# Minibinder variants against a Corynebacterium SMI1/KNR4 family protein

The target is an SMI1/KNR4 family protein from Corynebacterium.

Target sequence: MLTPENFDRNEGVILTPYEFSDEQIAQATEGLPEWLPSEYKQFFKNFGDFKAPGFTLYSPLYSPQEMYFIRTGYRRFQEIFPPLTSDPENWIPIGHYDGFSYAAYHLMDSGQVEIGSYDFESDAYFNGPFSTLEDWINSYAK

Starting binder sequence: MSREEAKRELKKAVRRIKRLAEKYGLTLEERRKLAEEKILNRARNTRELIEILSDMTEEEFEELVKEVR

Here is the predicted structure of the unmutated complex.
């Protein structure tokens, strides 16, 4: 369970309650791969944002022209970073750190999906991997 | 440019920028701002990103740091 109060004492970490409409969520995620875990859309039915130091979450809050709008962030990732991974269509970024590191879902050869904070320069997770978005967000809890 | 060559060149360029960011003591938030506002918004594809990062002098990097602080 995601509980905003679990982050009250973590400087710079904020989980914000908010509820997007189904239409807003569908518009923001249009064109993303169909393997996108349903938990991702479900997150935005209850929360508007997740903030952490140096991290920007993609969300429906932004205009479609902004790099932080979900499908726009995905499209830019696919346009710029395919050489950094052998399987770019098996990655769905959900936000970025310094533009070279991302929080992202990764579809593995097994068919399982993991999520974590990944550095495409070093080819390593620096937080994770986790099985669920909730686990990744809660990794920032006290 | 082959996929393999682009991968090597982009990783090399990113490593250099990370080292510069470390040298100038950028906070995580400053690194995010620099990447978003001064670098990524100018690149439309991998080749452009490699060129921007590779051609940036330390003097130019320092000026960009001043702009995000």
């Amino acid at each position: 369970m995601l509980t905003p109060e679990n982050f009250d004492r973590n400087e710079g970490v904020i989980l914000t309650p908010y509820e997007f409409s189904d239409e807003q969520i569908a518009q923001a995620t249009e064109g993303l791969p169909e393997w996108l875990p349903s938990e991702y859309k479900q997150f935005f039915k209850n929360f508007g944002d997740f903030k952490a130091p140096g991290f920007t979450l993609y969300s429906p809050l932004y205009s479609p022209q902004e790099m932080y709008f979900i499908r726009t962030g995905y499209r830019r990732f696919q346009e710029i970073f395919p050489p950094l991974t052998s399987d770019p269509e098996n990655w769905i970024p959900i936000g970025h750190y310094d533009g070279f590191s991302y929080a992202a879902y990764h579809l593995m050869d097994s068919g399982q999906v993991e999520i974590g904070s990944y550095d495409f320069e070093s080819d390593a997770y620096f937080n994770g991997p986790f099985s669920t978005l909730e686990d990744w967000i809660n990794s920032y809890a006290k | 440019m082959s996929r393999e060559e682009a991968k090597r060149e982009l990783k090399k360029a990113v490593r250099r920028i990370k080292r510069l960011a470390e040298k100038y003591g950028l906070t995580l938030e400053e690194r995010r701002k620099l990447a978003e506002e001064k670098i990524l918004n100018r690149a439309r594809n991998t080749r452009e990103l490699i060129e921007i990062l590779s051609d940036m002098t330390e003097e130019e990097f320092e000026e960009l740091v001043k702009e995000v602080r």

All structures and outcomes here come from computation, and none reflects a measured affinity.

## 1. A43L

Binder Ala43, in a loop, only grazes target Arg76 and Ile80. The calculation strongly disfavors leucine here. No reliable binding pose emerges, and the sparse original contacts do not explain why.

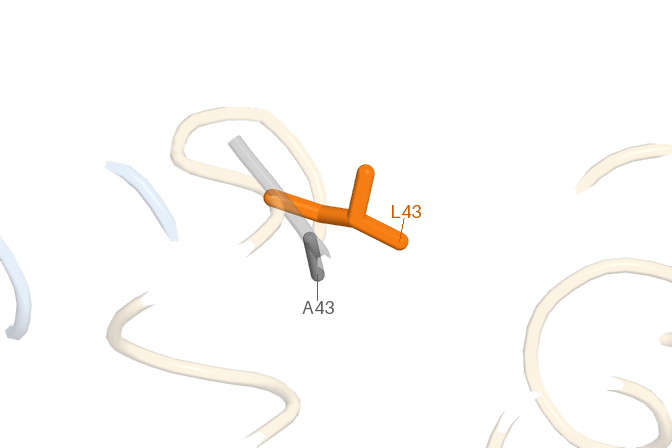
A43L on the parent pose, with the old side chain gray and the new one orange; target residues, blue in the close-ups, are too distant to appear here. These views use one predicted model apiece and draw its polar contacts as dashes; some don't hold up in repeat predictions, and the text doesn't count them.

## 2. N45D

Binder loop residue Asn45 lies at the edge of the interface, brushing target Glu79 and Ile80. The variant ranks better and becomes the parent sequence. Asp45 makes the same marginal contacts, so the benefit may arise within the binder, where aspartate could stabilize the start of helix 3.

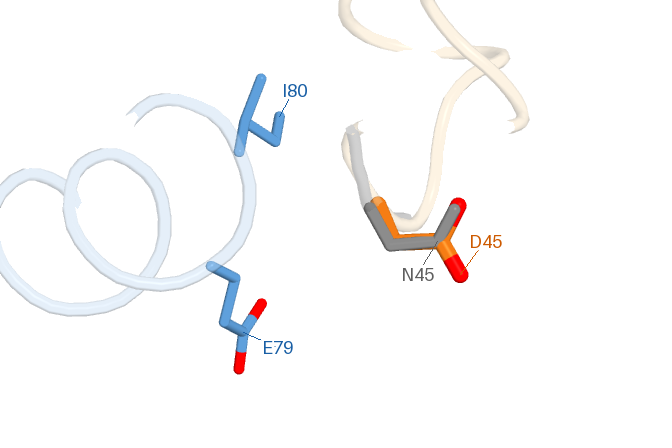
N45D with target Glu79 and Ile80.

## 3. R15Y

Arg15, in binder helix 1, rests against target Glu121 and forms a salt bridge with it. Tyrosine is predicted to be very damaging. It still touches Glu121, but the salt bridge disappears, as does the contact between binder Leu49 and target Ile80. Losing the charge pair is the likely cost.

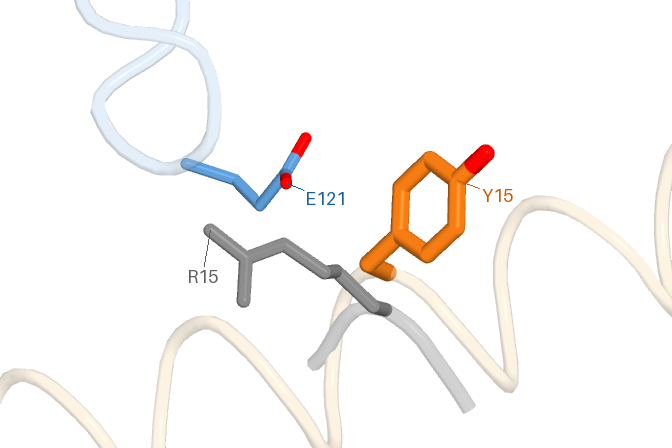
R15Y with target Glu121.

## 4. L28I

Leu28, in binder helix 2, sits against target Pro53. With isoleucine, the design comes out far behind in the prediction and has no dependable pose. The two residues are equally large, which suggests that branching next to the backbone suits this helical site poorly.

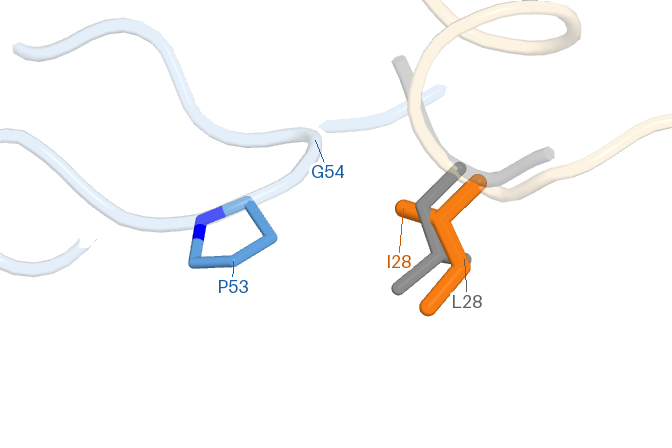
L28I with target Pro53 and Gly54.

## 5. E36I

Glu36, in binder helix 2, contacts target Met67 and Tyr68 and hydrogen-bonds to the latter. The variant ranks far worse, and its placement on the target is uncertain. A rigid, branched hydrocarbon may fit badly among the polar groups on this surface.

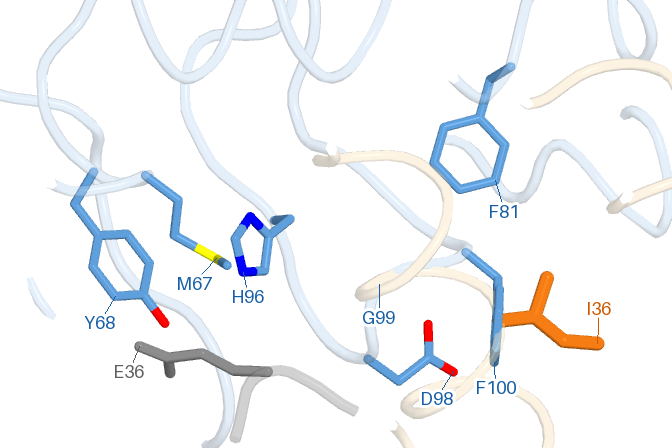
E36I on the parent pose, with target Met67, Tyr68, Phe81, His96 and Asp98 to Phe100.

## 6. R31L

Arg31, in binder helix 2, makes only glancing contact with target Asp98. Leucine is predicted to be very harmful, leaving no credible pose. So little contact does not account for the effect, although the positive charge may matter at longer range.

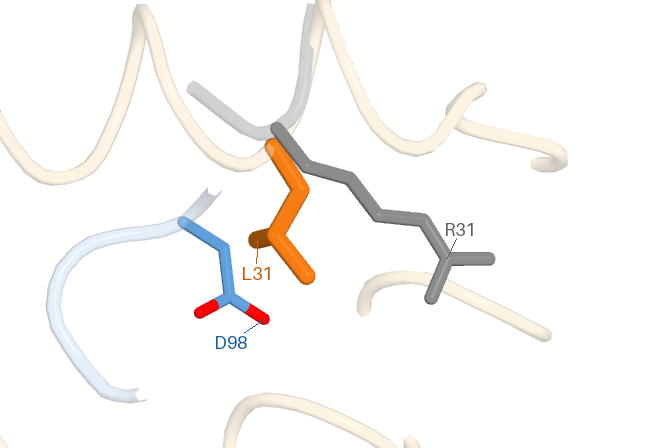
R31L on the parent pose, with target Asp98.

## 7. R31D

This mutation reverses the charge of binder Arg31, at the fringe of target Asp98. It is strongly disfavored by the calculation. Asp31 makes no persistent target contact, and binder helix 1 rearranges its interactions: Lys7 replaces Lys11 in the salt bridge to target Asp123, while Val14 and Arg15 stop packing against target Glu121. Both substitutions at position 31 remove a positive charge, which may be useful near this acidic surface.

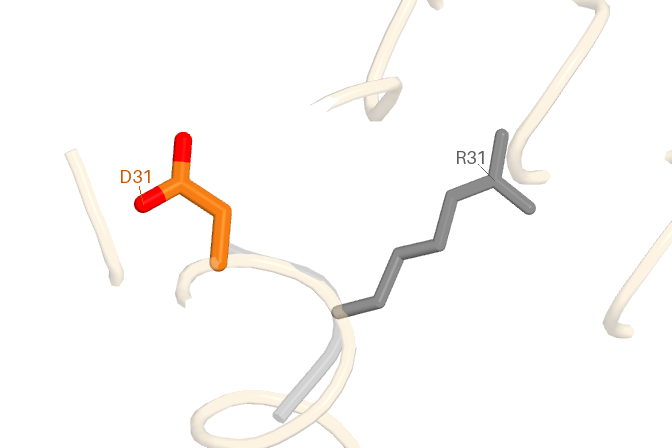
R31D with the parent binder overlaid on the new pose and no target residue near enough to draw.

## 8. K7I

Lys7, in binder helix 1, lies along target Pro83 and Leu84. The isoleucine variant ranks worse. Ile7 only skims target Leu84, Thr85 and Ser86. Binder Leu40 and Thr46 gain contacts, but Arg3 loses its hydrogen bond to the target Pro82 backbone, and Ala6 and Leu10 also lose packing. The long, flexible lysine probably seats this end of the helix better.

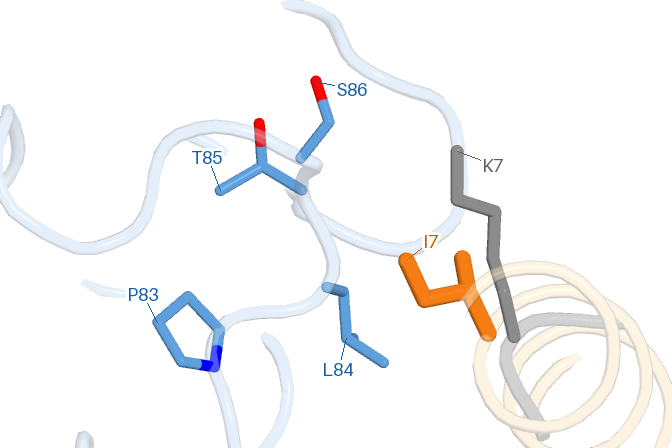
K7I with target Pro83, Leu84, Thr85 and Ser86.

## 9. V14M

Val14, in binder helix 1, touches target Phe100 and Glu121. Methionine is predicted to be advantageous and enters the parent sequence. Met14 retains these partners and also reaches target Phe81 and Leu84. Binder Ile17 and Lys18 now meet target Phe100, although binder Leu10 loses contact with Phe81. The longer, flexible side chain appears to fill this hydrophobic patch more completely.

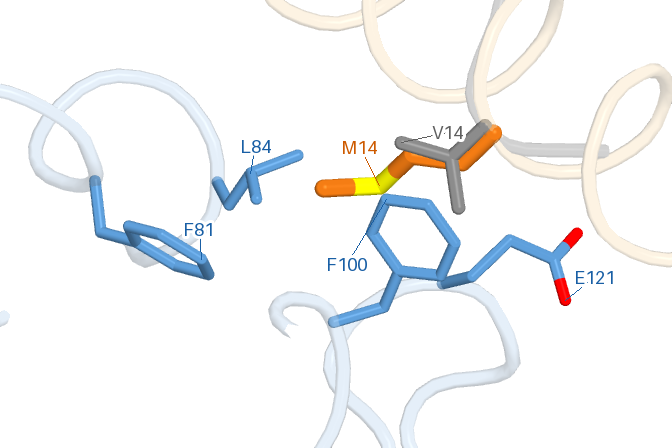
V14M with target Phe81, Leu84, Phe100 and Glu121.

## 10. L40F

Leu40, in binder helix 2, packs against target Gly99, and its backbone hydrogen-bonds to target Arg76. Phenylalanine comes out far behind in the prediction. Phe40 keeps the backbone bond and meets target Phe81, but binder Lys11 and Ile17 lose packing, and binder Glu36 loses a hydrogen bond to target Thr56. The ring may be too bulky for the surrounding interface to settle.

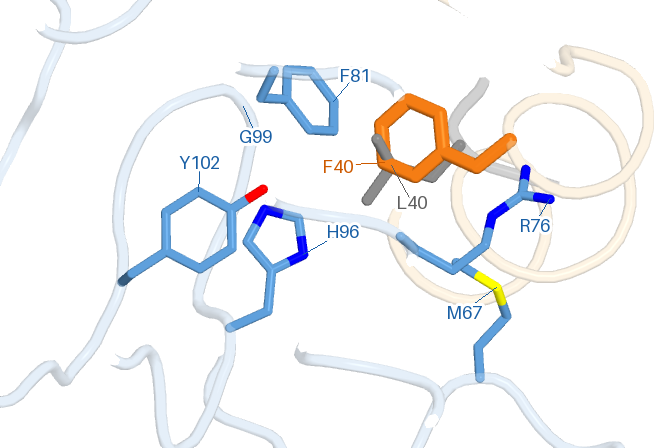
L40F with target Met67, Arg76, Phe81, His96, Gly99 and Tyr102.

## 11. A35S

Ala35, in binder helix 2, rests on target Asp98. Serine ranks far worse, with no well-defined pose. Its hydroxyl may be costly to bury in a close contact, and serine also supports a helix less well than alanine.

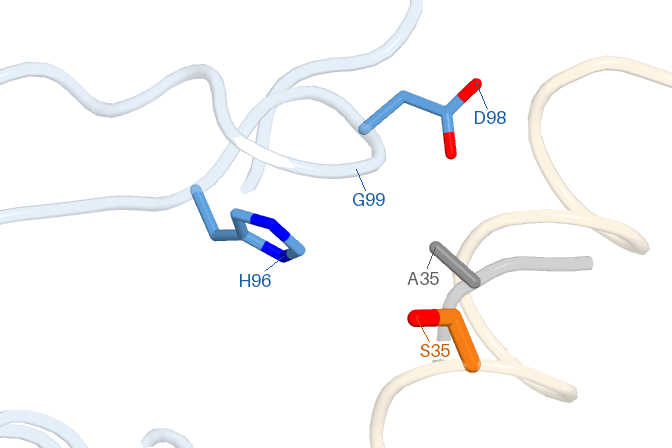
A35S with target His96, Asp98 and Gly99.

## 12. E36V

In the current parent sequence, binder Glu36 hydrogen-bonds to target Thr56, Tyr68 and His96 and packs against the last two. The calculation strongly disfavors valine and cannot place the binder reliably. Like isoleucine, valine branches near the backbone, so it may crowd the target while offering no polar interaction in return.

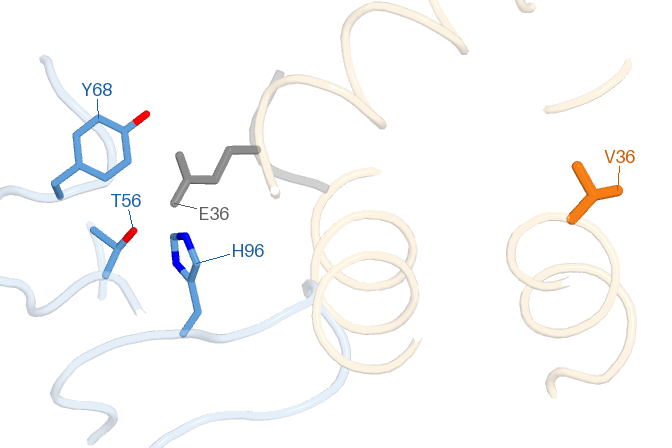
E36V on the parent pose, with target Thr56, Tyr68 and His96.

## 13. E36G

This mutation removes the side chain through which binder Glu36 bonds to target Thr56, Tyr68 and His96. The variant comes out ahead in the prediction and is the new parent sequence.

The Gly36 backbone hydrogen-bonds to target His96 and to the backbone of target Asp98. Binder Arg32 gains a hydrogen bond to target Tyr68, binder Ala35 reaches target Phe100, and binder Glu37 meets target Met67, while binder Leu40 leaves target Gly99. Glycine probably lets the helix approach more closely. The glutamate bonds are thus dispensable, and crowding becomes the likelier explanation for the isoleucine and valine results.

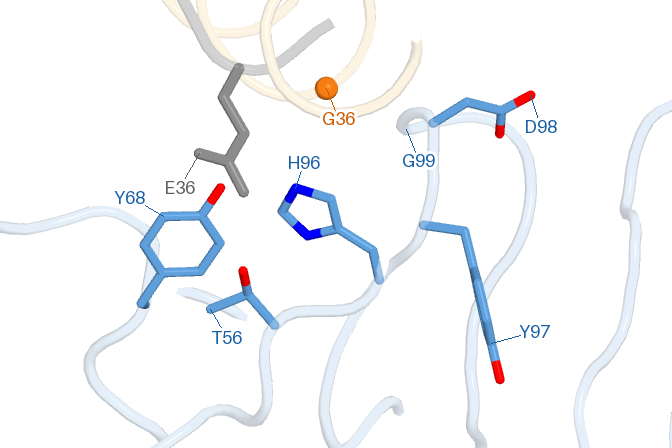
E36G with target Thr56, Tyr68 and His96 to Gly99.

## 14. K18Y

Lys18, in binder helix 1, forms salt bridges with target Asp119 and Glu121 and packs against target Phe100 and Glu121. Tyrosine is predicted to be highly damaging, and no trustworthy pose results. A neutral ring cannot pair charges with these carboxylates, which plausibly explains the loss.

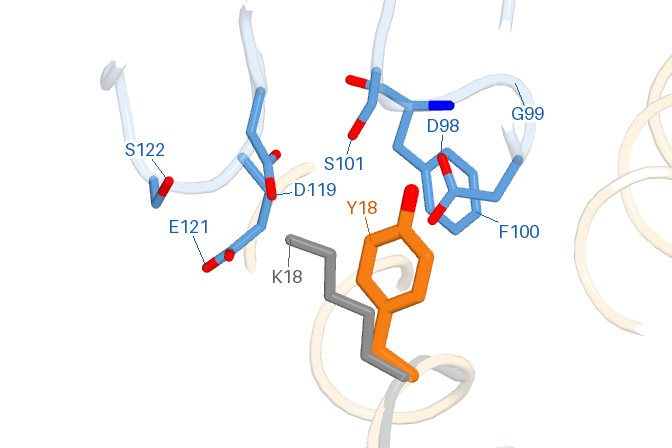
K18Y on the parent pose, with target Asp98 to Ser101, Asp119, Glu121 and Ser122.

## 15. L40F

With Gly36 in place, binder Leu40 lies against target Met67 and Ile80 and retains its backbone bond to target Arg76. Phenylalanine ranks far worse in this background too, now without a convincing pose. The repeated result suggests that the site has too little room for the ring.

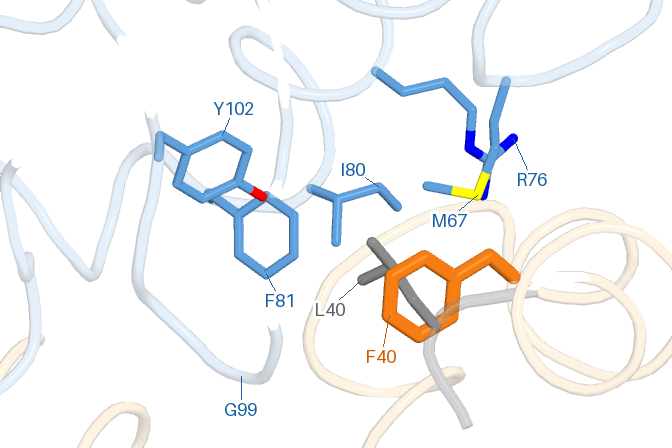
L40F with target Met67, Arg76, Ile80, Phe81, Gly99 and Tyr102.

## 16. L10F

Leu10, in binder helix 1, contacts target Phe81 and Leu84. The mutation is strongly disfavored by the calculation. Phe10 keeps both partners and adds target Phe100, but binder Met14 loses Phe81 and Leu84, and binder Lys11 also loses Leu84. The ring seems to compete with methionine for the same space.

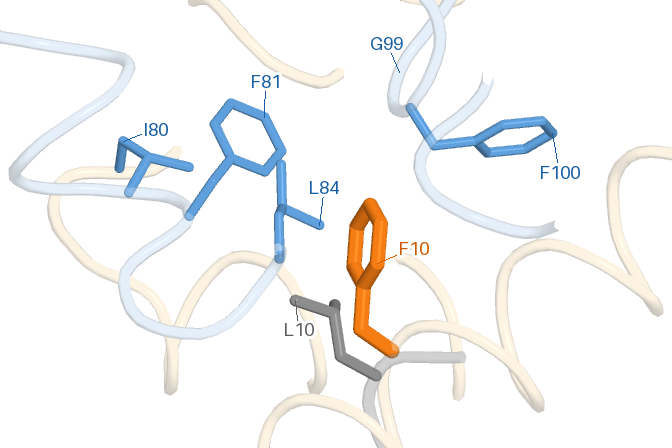
L10F with target Ile80, Phe81, Leu84, Gly99 and Phe100.

## 17. R32K

Arg32, in binder helix 2, lies across target Gly54, Phe55 and Tyr97 and hydrogen-bonds to target Thr56 and Tyr68. Lysine is predicted to be tolerated: the ranking is about level, and the parent sequence keeps arginine. Lys32 preserves the packing and the Thr56 bond, which appear to matter more than the lost Tyr68 bond. Binder Ala35 and Leu40 also give up contacts with target Asp98 and Met67, respectively.

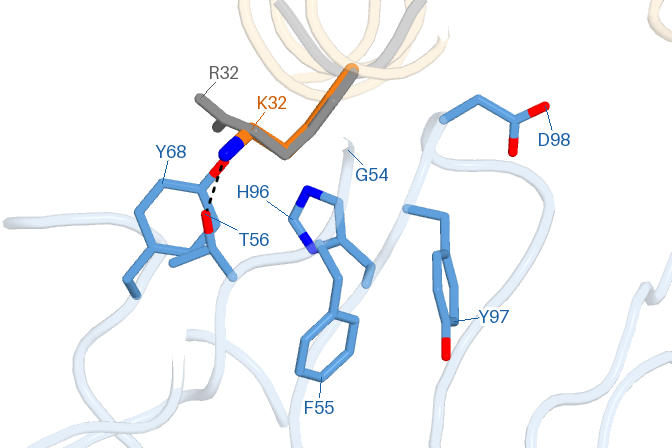
R32K with target Gly54 to Thr56, Tyr68 and His96 to Asp98.

## 18. R15W

Binder Arg15 still packs against target Glu121 and forms a salt bridge with it. The tryptophan variant falls far behind in the prediction, with its pose unresolved. As with tyrosine, an aromatic ring is apparently a poor substitute for the positive charge.

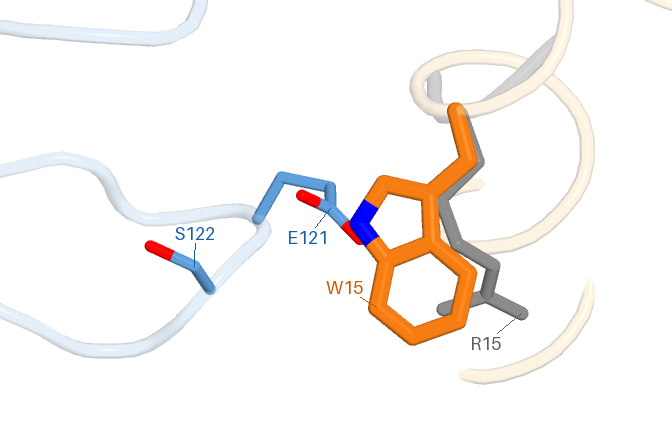
R15W on the parent pose, with target Glu121 and Ser122.

## 19. E37A

Glu37, in binder helix 2, contacts target Met67 and Tyr68 and hydrogen-bonds to Tyr68. Alanine ranks far worse and yields no reliable pose. It is probably too short to maintain the packing, and its side chain cannot hydrogen-bond.

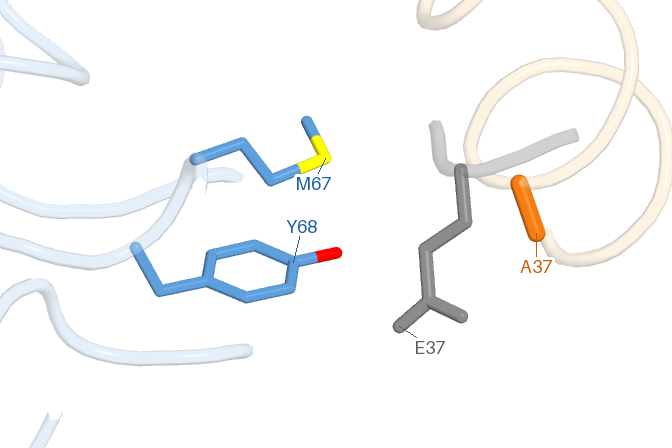
E37A with target Met67 and Tyr68.

## Final design

The best design carries V14M+E36G+N45D. It ranks far better than the starting binder, and its interface is predicted with confidence.

Final binder sequence: MSREEAKRELKKAMRRIKRLAEKYGLTLEERRKLAGEKILNRARDTRELIEILSDMTEEEFEELVKEVR

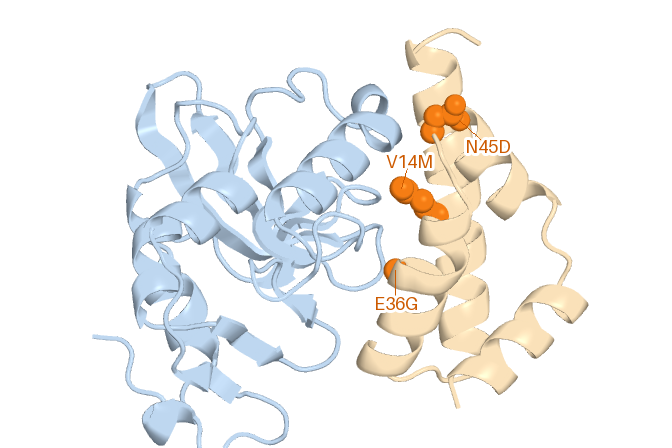
The final complex, with the target pale blue, the binder pale orange and the mutated side chains as orange spheres.

## What the predictions favor for this target

The hydrophobic patch formed by target Phe81, Leu84 and Phe100 favors aliphatic binder side chains: methionine at position 14 and leucine rather than phenylalanine at 10. Binder Ile17, Leu49 and Leu53 add packing there in the model but are untested. Beside the patch, lysine is preferred to isoleucine at binder position 7.

Target Asp119, Glu121 and Asp123 pair with positive charges at binder positions 11, 15 and 18, and the aromatic replacements at 15 and 18 are strongly disfavored. Binder Arg31 is also worth keeping despite its minimal contact.

Binder helix 2 is predicted to fit best with Ala35 and Gly36 against target His96 and Asp98. Around them, the calculation favors arginine or lysine at binder position 32 for target Thr56 and Tyr97, glutamate at 37 for target Tyr68, and leucine at 28 and 40. Isoleucine at 28, serine at 35, isoleucine or valine at 36, alanine at 37 and phenylalanine at 40 are best avoided. In the following binder loop, the predictions prefer alanine to leucine at 43 and aspartate to asparagine at 45.